Reshaping a minibinder against a ribonuclease P protein

The starting design was a small helical binder that lay against a positively charged face of the ribonuclease P protein component from a Rhodobiaceae bacterium. All structures and changes in binding described here were calculated by a computer model, and none was measured.

The target sequence was: MTTKQKEQKKTSKQQKIDKITKRSDYLRASKSKYSRSNSFIIQFYNRDDDLGPRYGVTATKKIGNAIKRNKAKRRIRNLVKDLLPKYGKNGYDYVFIAKENLINEDWEVLREESTSVLKDLKYE

The starting binder was: MTAEELLEKLKELIEEGDKEEFKKYFKEYMEMPMFDDEEYEDFMNLIKLAKKNGFGKIVEDYLDNQ

Predicted complex (target, then binder):
């Protein structure tokens, strides 16, 4: 009887979404399909494998100084941790390119926007 | 070599037109990790410079051989 209660708790969210690190991975994503929002551009590239989704985050100097760019990247990392386990597709690399709006947008608006973008990506 | 040293070397090789040496160092650079947005910007600017100066086929051939 008590043995089965242990399995009810195994759905804890312990998955980590791996980061893209190599320049070659970023280059492939930059040549792939993309979608735009007010807060970021998201590139998505089919690795054609069965591994989990991976992510990369970048920002250009256009959006501000290092403090602002680091804030924008931190906000995207938090979105990724919350949303990519739910809406990310296995076999895909996602590169988020932060825009200026990301820095000061209301968090709930940002999260809703990001959810909509991820749900509506046009895969092949 | 560091990623910064490779970047500077690759720029020099583009200016010199040395495609064979560029291929060697480009492969090493492309396989190195990139961790911040300044490195991303430098990297994308190198790709633009390469394409502008007749090195675009080397970049595309690298991707096709993955």
């Amino acid at each position: 009887m008590t043995t089965k209660q242990k399995e009810q708790k195994k759905t804890s969210k312990q998955q980590k979404i791996d980061k893209i690190t190599k320049r070659s991975d970023y280059l492939r994503a930059s040549k792939s399909k993309y979608s735009r929002s007010n807060s970021f551009i998201i590139q998505f590239y089919n690795r054609d494998d069965d591994l989990g989704p991976r992510y990369g985050v970048t920002a250009t100097k256009k959006i501000g100084n290092a403090i602002k760019r680091n804030k924008a990247k931190r906000r995207i990392r938090n979105l990724v941790k919350d949303l990519l386990p739910k809406y990310g597709k296995n076999g895909y690399d996602y590169v988020f390119i932060a825009k200026e709006n990301l820095i000061n947008e209301d968090w709930e608006v940002l999260r809703e926007e990001s959810t909509s973008v991820l749900k509506d990506l046009k895969y092949e | 070599m560091t990623a910064e040293e490779l970047l500077e070397k690759l720029k020099e090789l583009i200016e010199e037109g040395d495609k064979e040496e560029f291929k060697k160092y480009f492969k090493e650079y492309m396989e190195m990790p990139m961790f911040d947005d300044e490195e991303y910007e430098d990297f994308m600017n190198l790709i633009k410079l390469a394409k502008k100066n007749g090195f675009g086929k080397i970049v595309e051939d690298y991707l096709d051989n993955q």

The end of the binder's second helix and the following loop formed backbone hydrogen bonds with target residues T21, R23 and S24. Its third helix ran past target Y26 and L27 and reached T58, A59, K61, R69 and K73, while its fourth met target S24, L27 and K31. Each step applied one or more swaps to the working design, the best binder found up to that point.

With I47Y, in the third helix, the binder was predicted to hold the target much less firmly. The tyrosine rested on target L27, as the isoleucine had. Elsewhere, binder Y29 lost its hydrogen bond to target R23, and binder E60 its salt bridge to target K31. The larger ring may have disturbed its neighbours in this setting, and the swap was dropped.

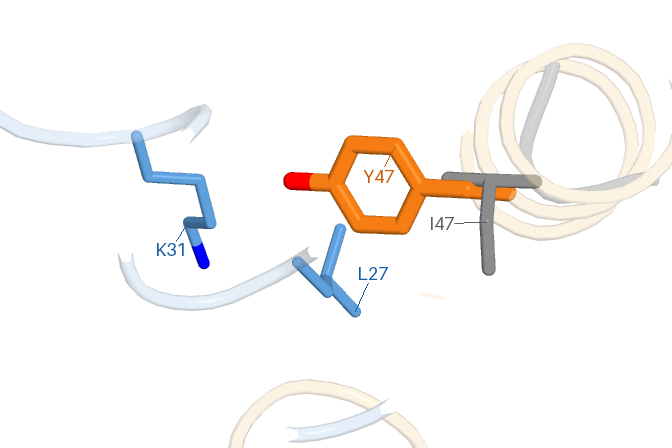
I47Y beside target L27 and K31, with the old side chain in gray, the new one in orange and target residues in blue. In every panel, a dashed line is a polar contact in that particular model; the text follows the consensus of the predictions, so the two can differ.

E41L, also in the third helix, was likely a setback for binding. Glutamate had lain against target K61, whereas leucine only grazed it. An acid suits the surroundings of a lysine even without a salt bridge, which may explain the cost of removing it. E41 stayed.

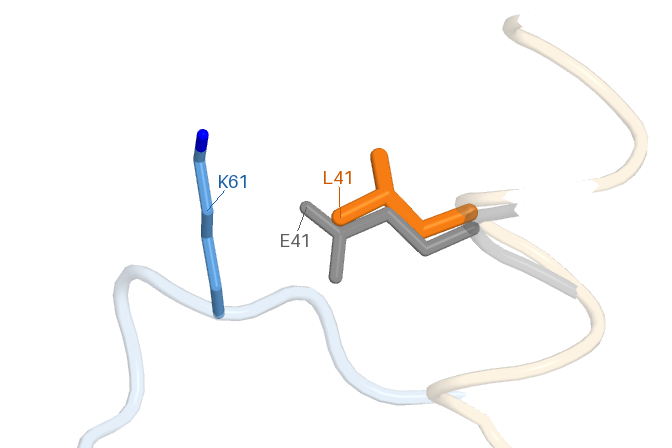
E41L beside target K61.

In terms of predicted binding, E39L left the binder inferior to the working design. This third-helix position went from brushing target R23 to brushing R69. Binder D36 and E38 found new polar contacts, but binder D37 lost its salt bridge to target K73. That loss, or simply having less negative charge facing a basic surface, could account for the result. E39 was retained.

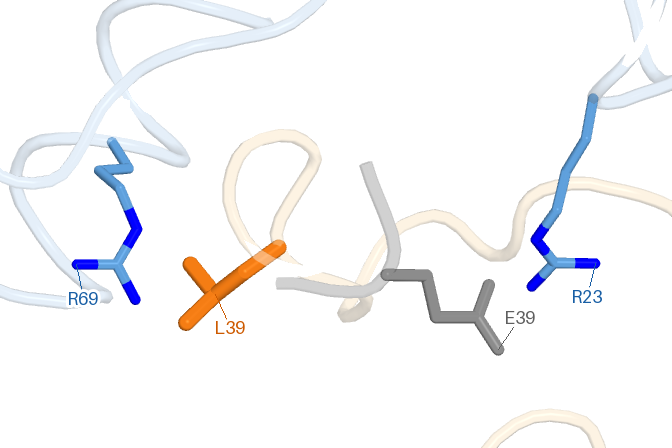
E39L with target R23 and R69.

Once P33V + D37E + Y62V was introduced, the computed interaction weakened sharply. The model could no longer place the binder reliably. In the working design, loop residue P33 had met target T21 and R23, D37 had paired with target R69 and K73, and fourth-helix Y62 had leaned on target S24. The blame could not be divided among the swaps, and all were discarded.

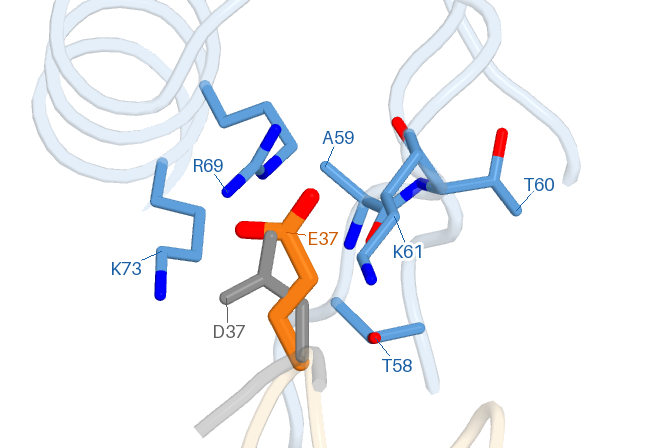
D37E near target T58, A59, R69 and K73, with the variant overlaid on the earlier design's pose.

The M30S + E60D + L63K variant was predicted to associate less readily than the working design. At the end of the second helix, serine preserved the backbone hydrogen bonds but gave up methionine's packing against target R23, S24 and L27. In the fourth helix, the shorter D60 lost the salt bridge to target K31. Binder K63 traded leucine's contacts with target L27 and K31 for a salt bridge to target D25, at the price of lying near the positive R28. Lost nonpolar contact was a plausible cause, though no swap was isolated and none was kept.

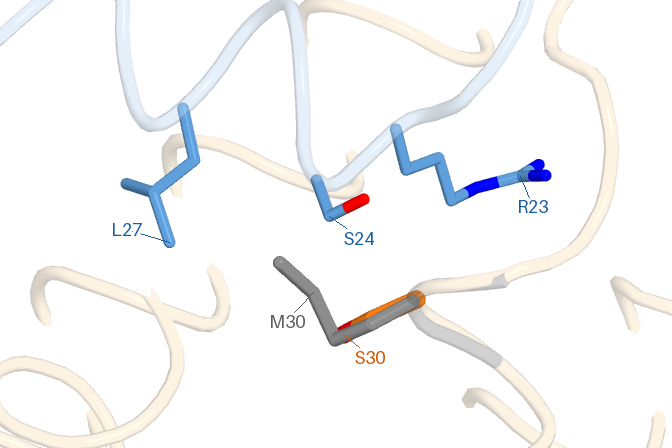
M30S with target R23, S24 and L27.

For M34I, in the loop, predicted binding was much higher. Like methionine, isoleucine hydrogen-bonded through its backbone to target T21 and packed against R23 and Y26. Nearby, binder D37 gained a hydrogen bond to the backbone of target A59, while binder Y62 left target S24. The contacts changed little for so large a gain; perhaps the shorter, less flexible side chain seated the loop better. This variant became the working design.

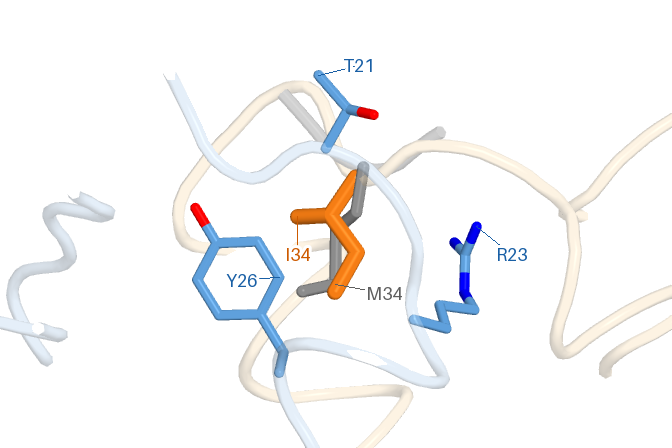
M34I with target T21, R23 and Y26.

With E31R, in the second helix, the modelled hold on the target was far less firm. The glutamate had formed a salt bridge with target K22, and the arginine scarcely reached that lysine. Reversing the charge presumably turned an attraction into a repulsion, so E31 remained.

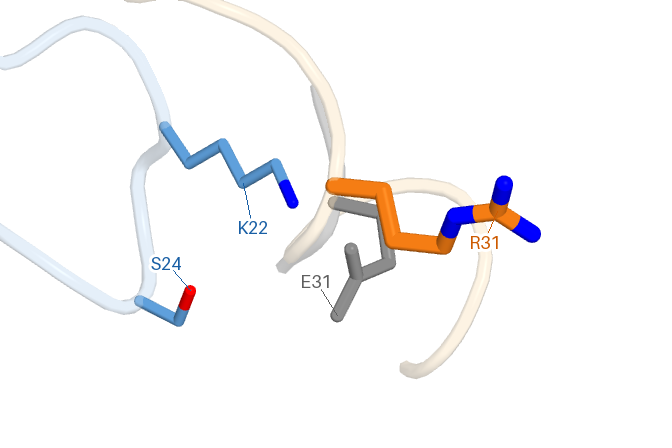
E31R with target K22 and S24.

Y40H, in the third helix, was likely a major setback for binding. Histidine kept tyrosine's contacts with target Y26 and T58 and added a hydrogen bond to the backbone of target V57. However, binder M30 lost its hydrogen bonds to target S24 and its packing on L27. The smaller, more polar ring may have filled the site less well and shifted the binder. The extra hydrogen bond did not compensate, and Y40 stayed.

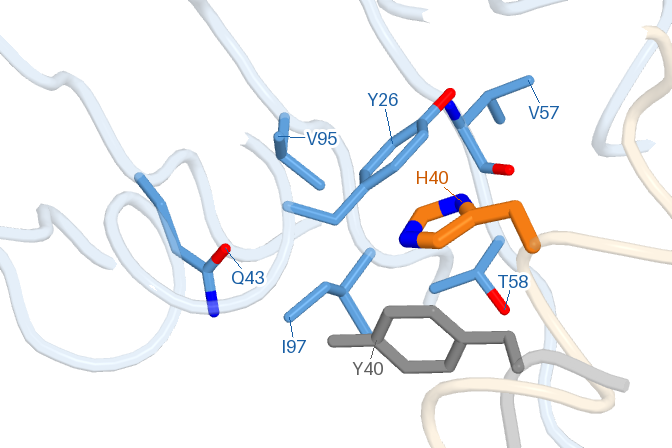
Y40H among target Y26, V57, T58 and I97.

Judged by predicted binding, M30K made the binder far inferior to the working design. Lysine still offered backbone hydrogen bonds and touched target S24, but it no longer packed against target R23 or L27. Serine had lost that packing too, which suggested that the position needed a nonpolar side chain as well as its backbone. A positive charge near R23 probably added to the cost, and the swap was rejected.

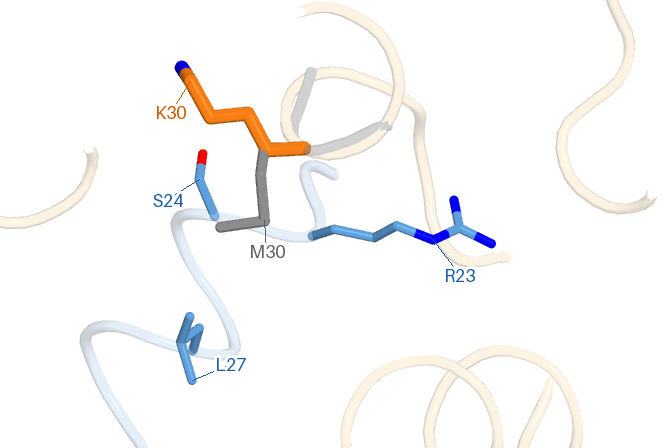
M30K with target R23, S24 and L27.

Once D37Y was introduced, the modelled interaction weakened greatly. From the third helix, aspartate had hydrogen-bonded to target T58 and the backbone of A59 and formed salt bridges with R69 and K73. Tyrosine gave all this up and lay against target Y26 instead. Binder E38 picked up target R69, but binder M30 and E31 lost polar contacts. A bulky neutral ring was apparently a poor substitute for a compact acid, and D37 was kept.

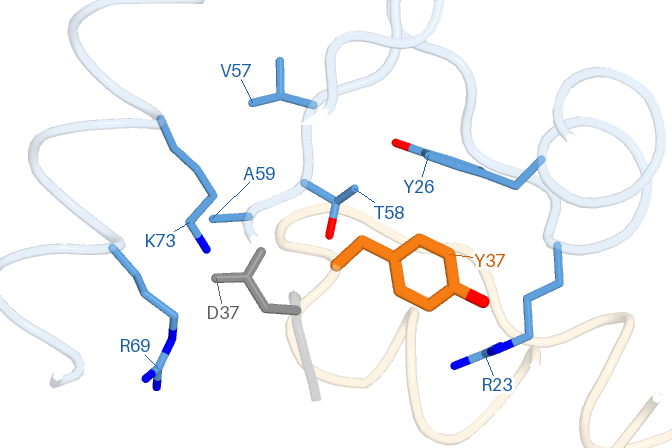
D37Y with target Y26, T58, A59, R69 and K73.

The Y29E + M32W + D37T variant was expected to associate far less readily than the working design. No dependable bound arrangement emerged, so its contacts could not be read. The swaps removed the second-helix tyrosine that had packed against and hydrogen-bonded to target R23, enlarged a loop residue whose backbone bound that arginine, and took away the acid facing target R69 and K73. Any of these could have mattered, and the set was abandoned.

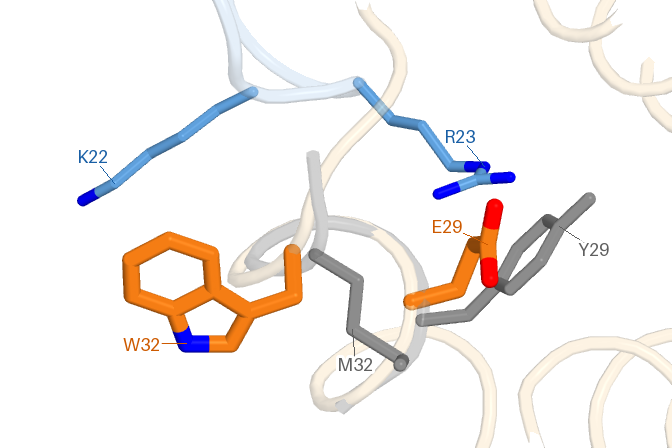
M32W and Y29E near target K22 and R23, with the variant overlaid on the earlier design's pose.

For E41Y, computed binding was lower. Tyrosine maintained contact with target K61, but binder D37 lost its hydrogen bond to the backbone of target A59. Since leucine and tyrosine had each fared worse than glutamate, the negative charge seemed more useful here than contact alone. The working design was unchanged.

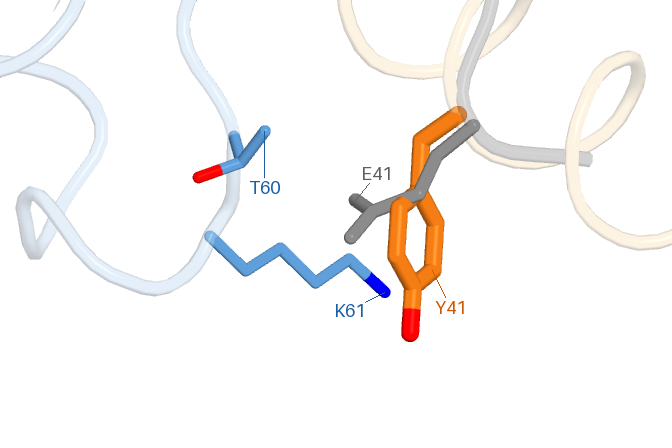
E41Y beside target T60 and K61.

With F43M, in the third helix, the binder was predicted to hold the target more firmly. Phenylalanine had packed against target R23 and L27, and methionine reached Y26 as well. Binder E39 gained a salt bridge to target R23 and binder Y62 returned to target S24, although binder M32 lost a hydrogen bond to R23. A flexible chain probably followed this uneven surface better than a rigid ring. F43M joined M34I in the working design.

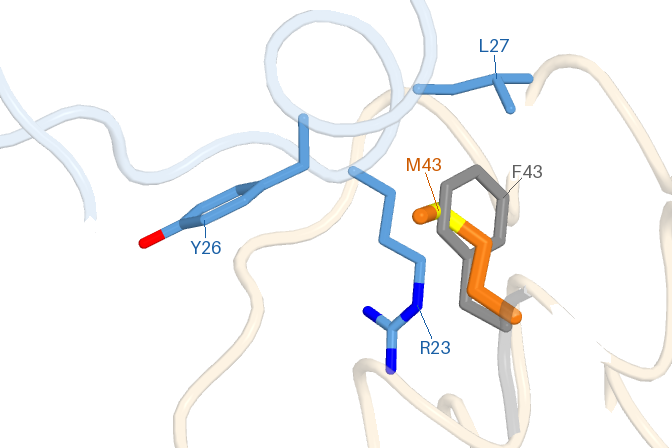
F43M with target R23, Y26 and L27.

E39W + I47N + K51Y, all in the third helix, was likely a severe setback for binding. Tryptophan replaced the salt bridge to target R23 with packing on R23 and Y26, and asparagine put a polar group against the nonpolar target L27. Binder Y51 replaced a like-charge encounter with target K31 by a hydrogen bond. That last change looked helpful on paper, but the other swaps may have outweighed it. None was carried forward.

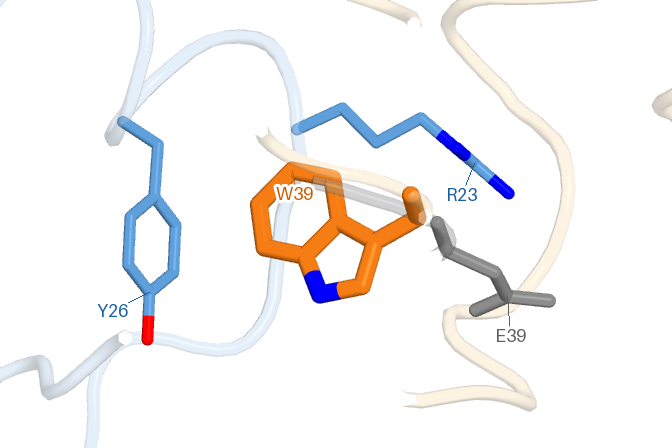
E39W with target R23 and Y26.

In terms of predicted binding, I34L + I47Y + V59A made the binder superior to the working design. Leucine kept the loop's contacts with target T21, R23 and Y26. Binder Y47 now spanned target L27 and K31, and binder M44 also settled on L27. In the fourth helix, binder V59 had only grazed target L27, and alanine made no lasting contact. Some contacts were lost, including the salt bridge from binder E31 to target K22.

I47Y alone had fared badly in the starting design, so its effect may have depended on its surroundings. The smaller residue at binder position 59, or the earlier F43M, might have made room for the ring, but no variant tested this, and the gain belonged to the set as a whole. All three swaps entered the working design.

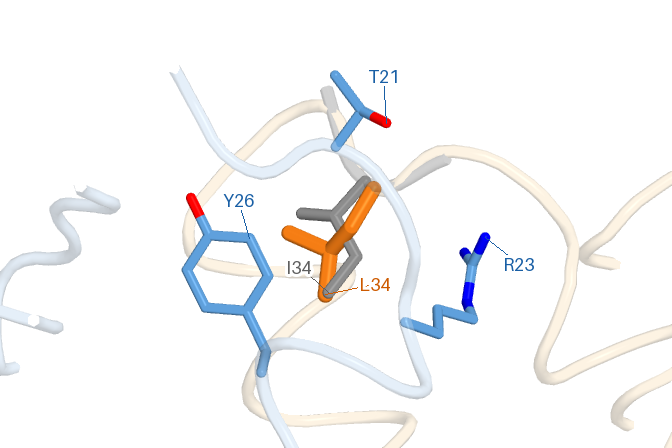
I34L with target T21, R23 and Y26.

Once D37G was introduced, the predicted interaction weakened. Glycine merely skimmed target T58, A59, T60 and K73, without aspartate's hydrogen bonds or salt bridges. The backbone of binder F35 took up a hydrogen bond to target K73, and binder Y40 reached target I97, which may have softened the loss. The aspartate stayed.

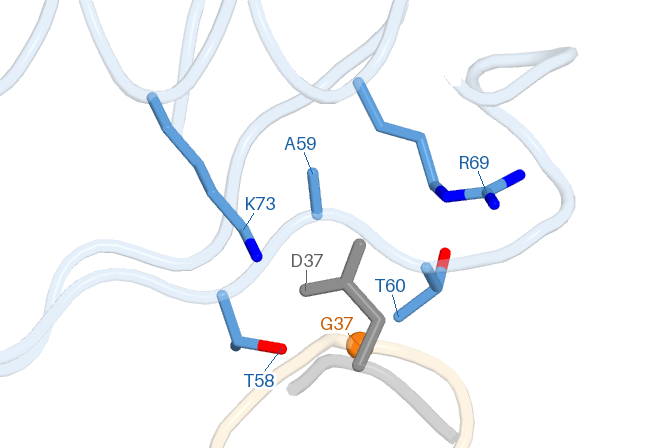
D37G with target T58, A59, T60, R69 and K73.

The D37E variant was modelled as associating less readily than the working design. Glutamate preserved the salt bridges to target R69 and K73 but lost the hydrogen bonds to T58 and the backbone of A59. Charge alone was evidently not enough: the extra methylene group probably carried the carboxylate out of position for those bonds. The swap was not adopted.

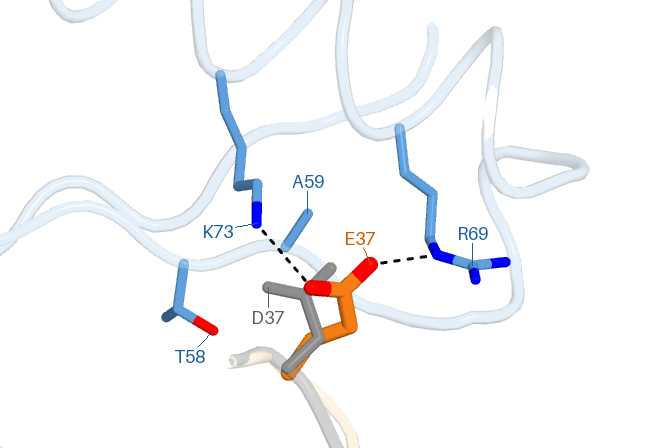
D37E with target T58, A59, R69 and K73.

For P33N + M43I + Y47F, expected binding was much lower. Asparagine kept the loop's backbone hydrogen bond to target R23 and added contact with T21, and phenylalanine covered target L27 and K31 as tyrosine had. Isoleucine lost methionine's reach to target Y26, and binder M30 lost a backbone hydrogen bond to target R23. These modest changes did not fully explain the drop, though removing proline may also have loosened the loop. The set was discarded.

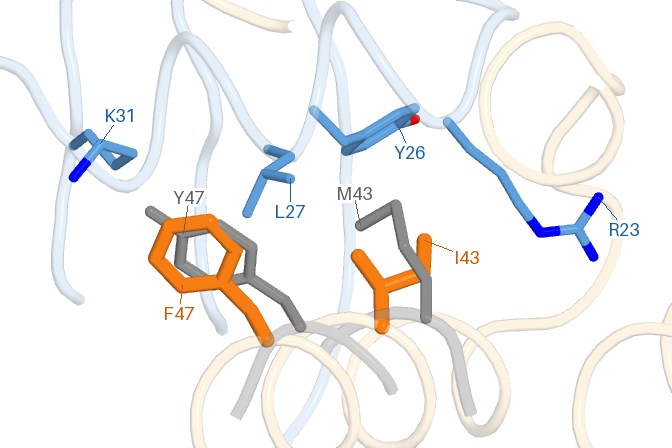
M43I and Y47F with target R23, Y26, L27 and K31.

The best design overall therefore differed from the start by M34L + F43M + I47Y + V59A. Its interface was modelled with confidence, and it was predicted to bind far better than the starting design.

Its sequence was: MTAEELLEKLKELIEEGDKEEFKKYFKEYMEMPLFDDEEYEDMMNLYKLAKKNGFGKIAEDYLDNQ

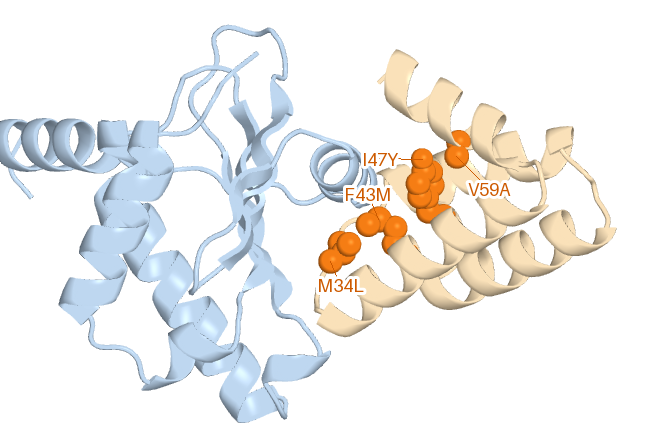
The final complex, with the target in pale blue, the binder in pale orange and side chains that differ from the start as orange spheres.

On this target, the predictions favored nonpolar packing around R23, Y26 and L27, alongside backbone hydrogen bonds to T21, R23 and S24. The binder supplied this best with methionine at positions 30 and 43, isoleucine or leucine at 34, and tyrosine at 40. Tyrosine at binder position 47 suited target L27 and K31 only in company with other swaps.

Around that core, the predictions favored acids facing the target's basic residues. Aspartate at binder position 37 had both the charge for target R69 and K73 and the length for T58 and A59, while glutamates at binder positions 31, 39 and 41 did best near target K22, R23 and K61. The predictions disfavored replacing those acids with nonpolar or aromatic groups, putting positive charge at binder positions 30 or 31, and trading close packing for an extra hydrogen bond.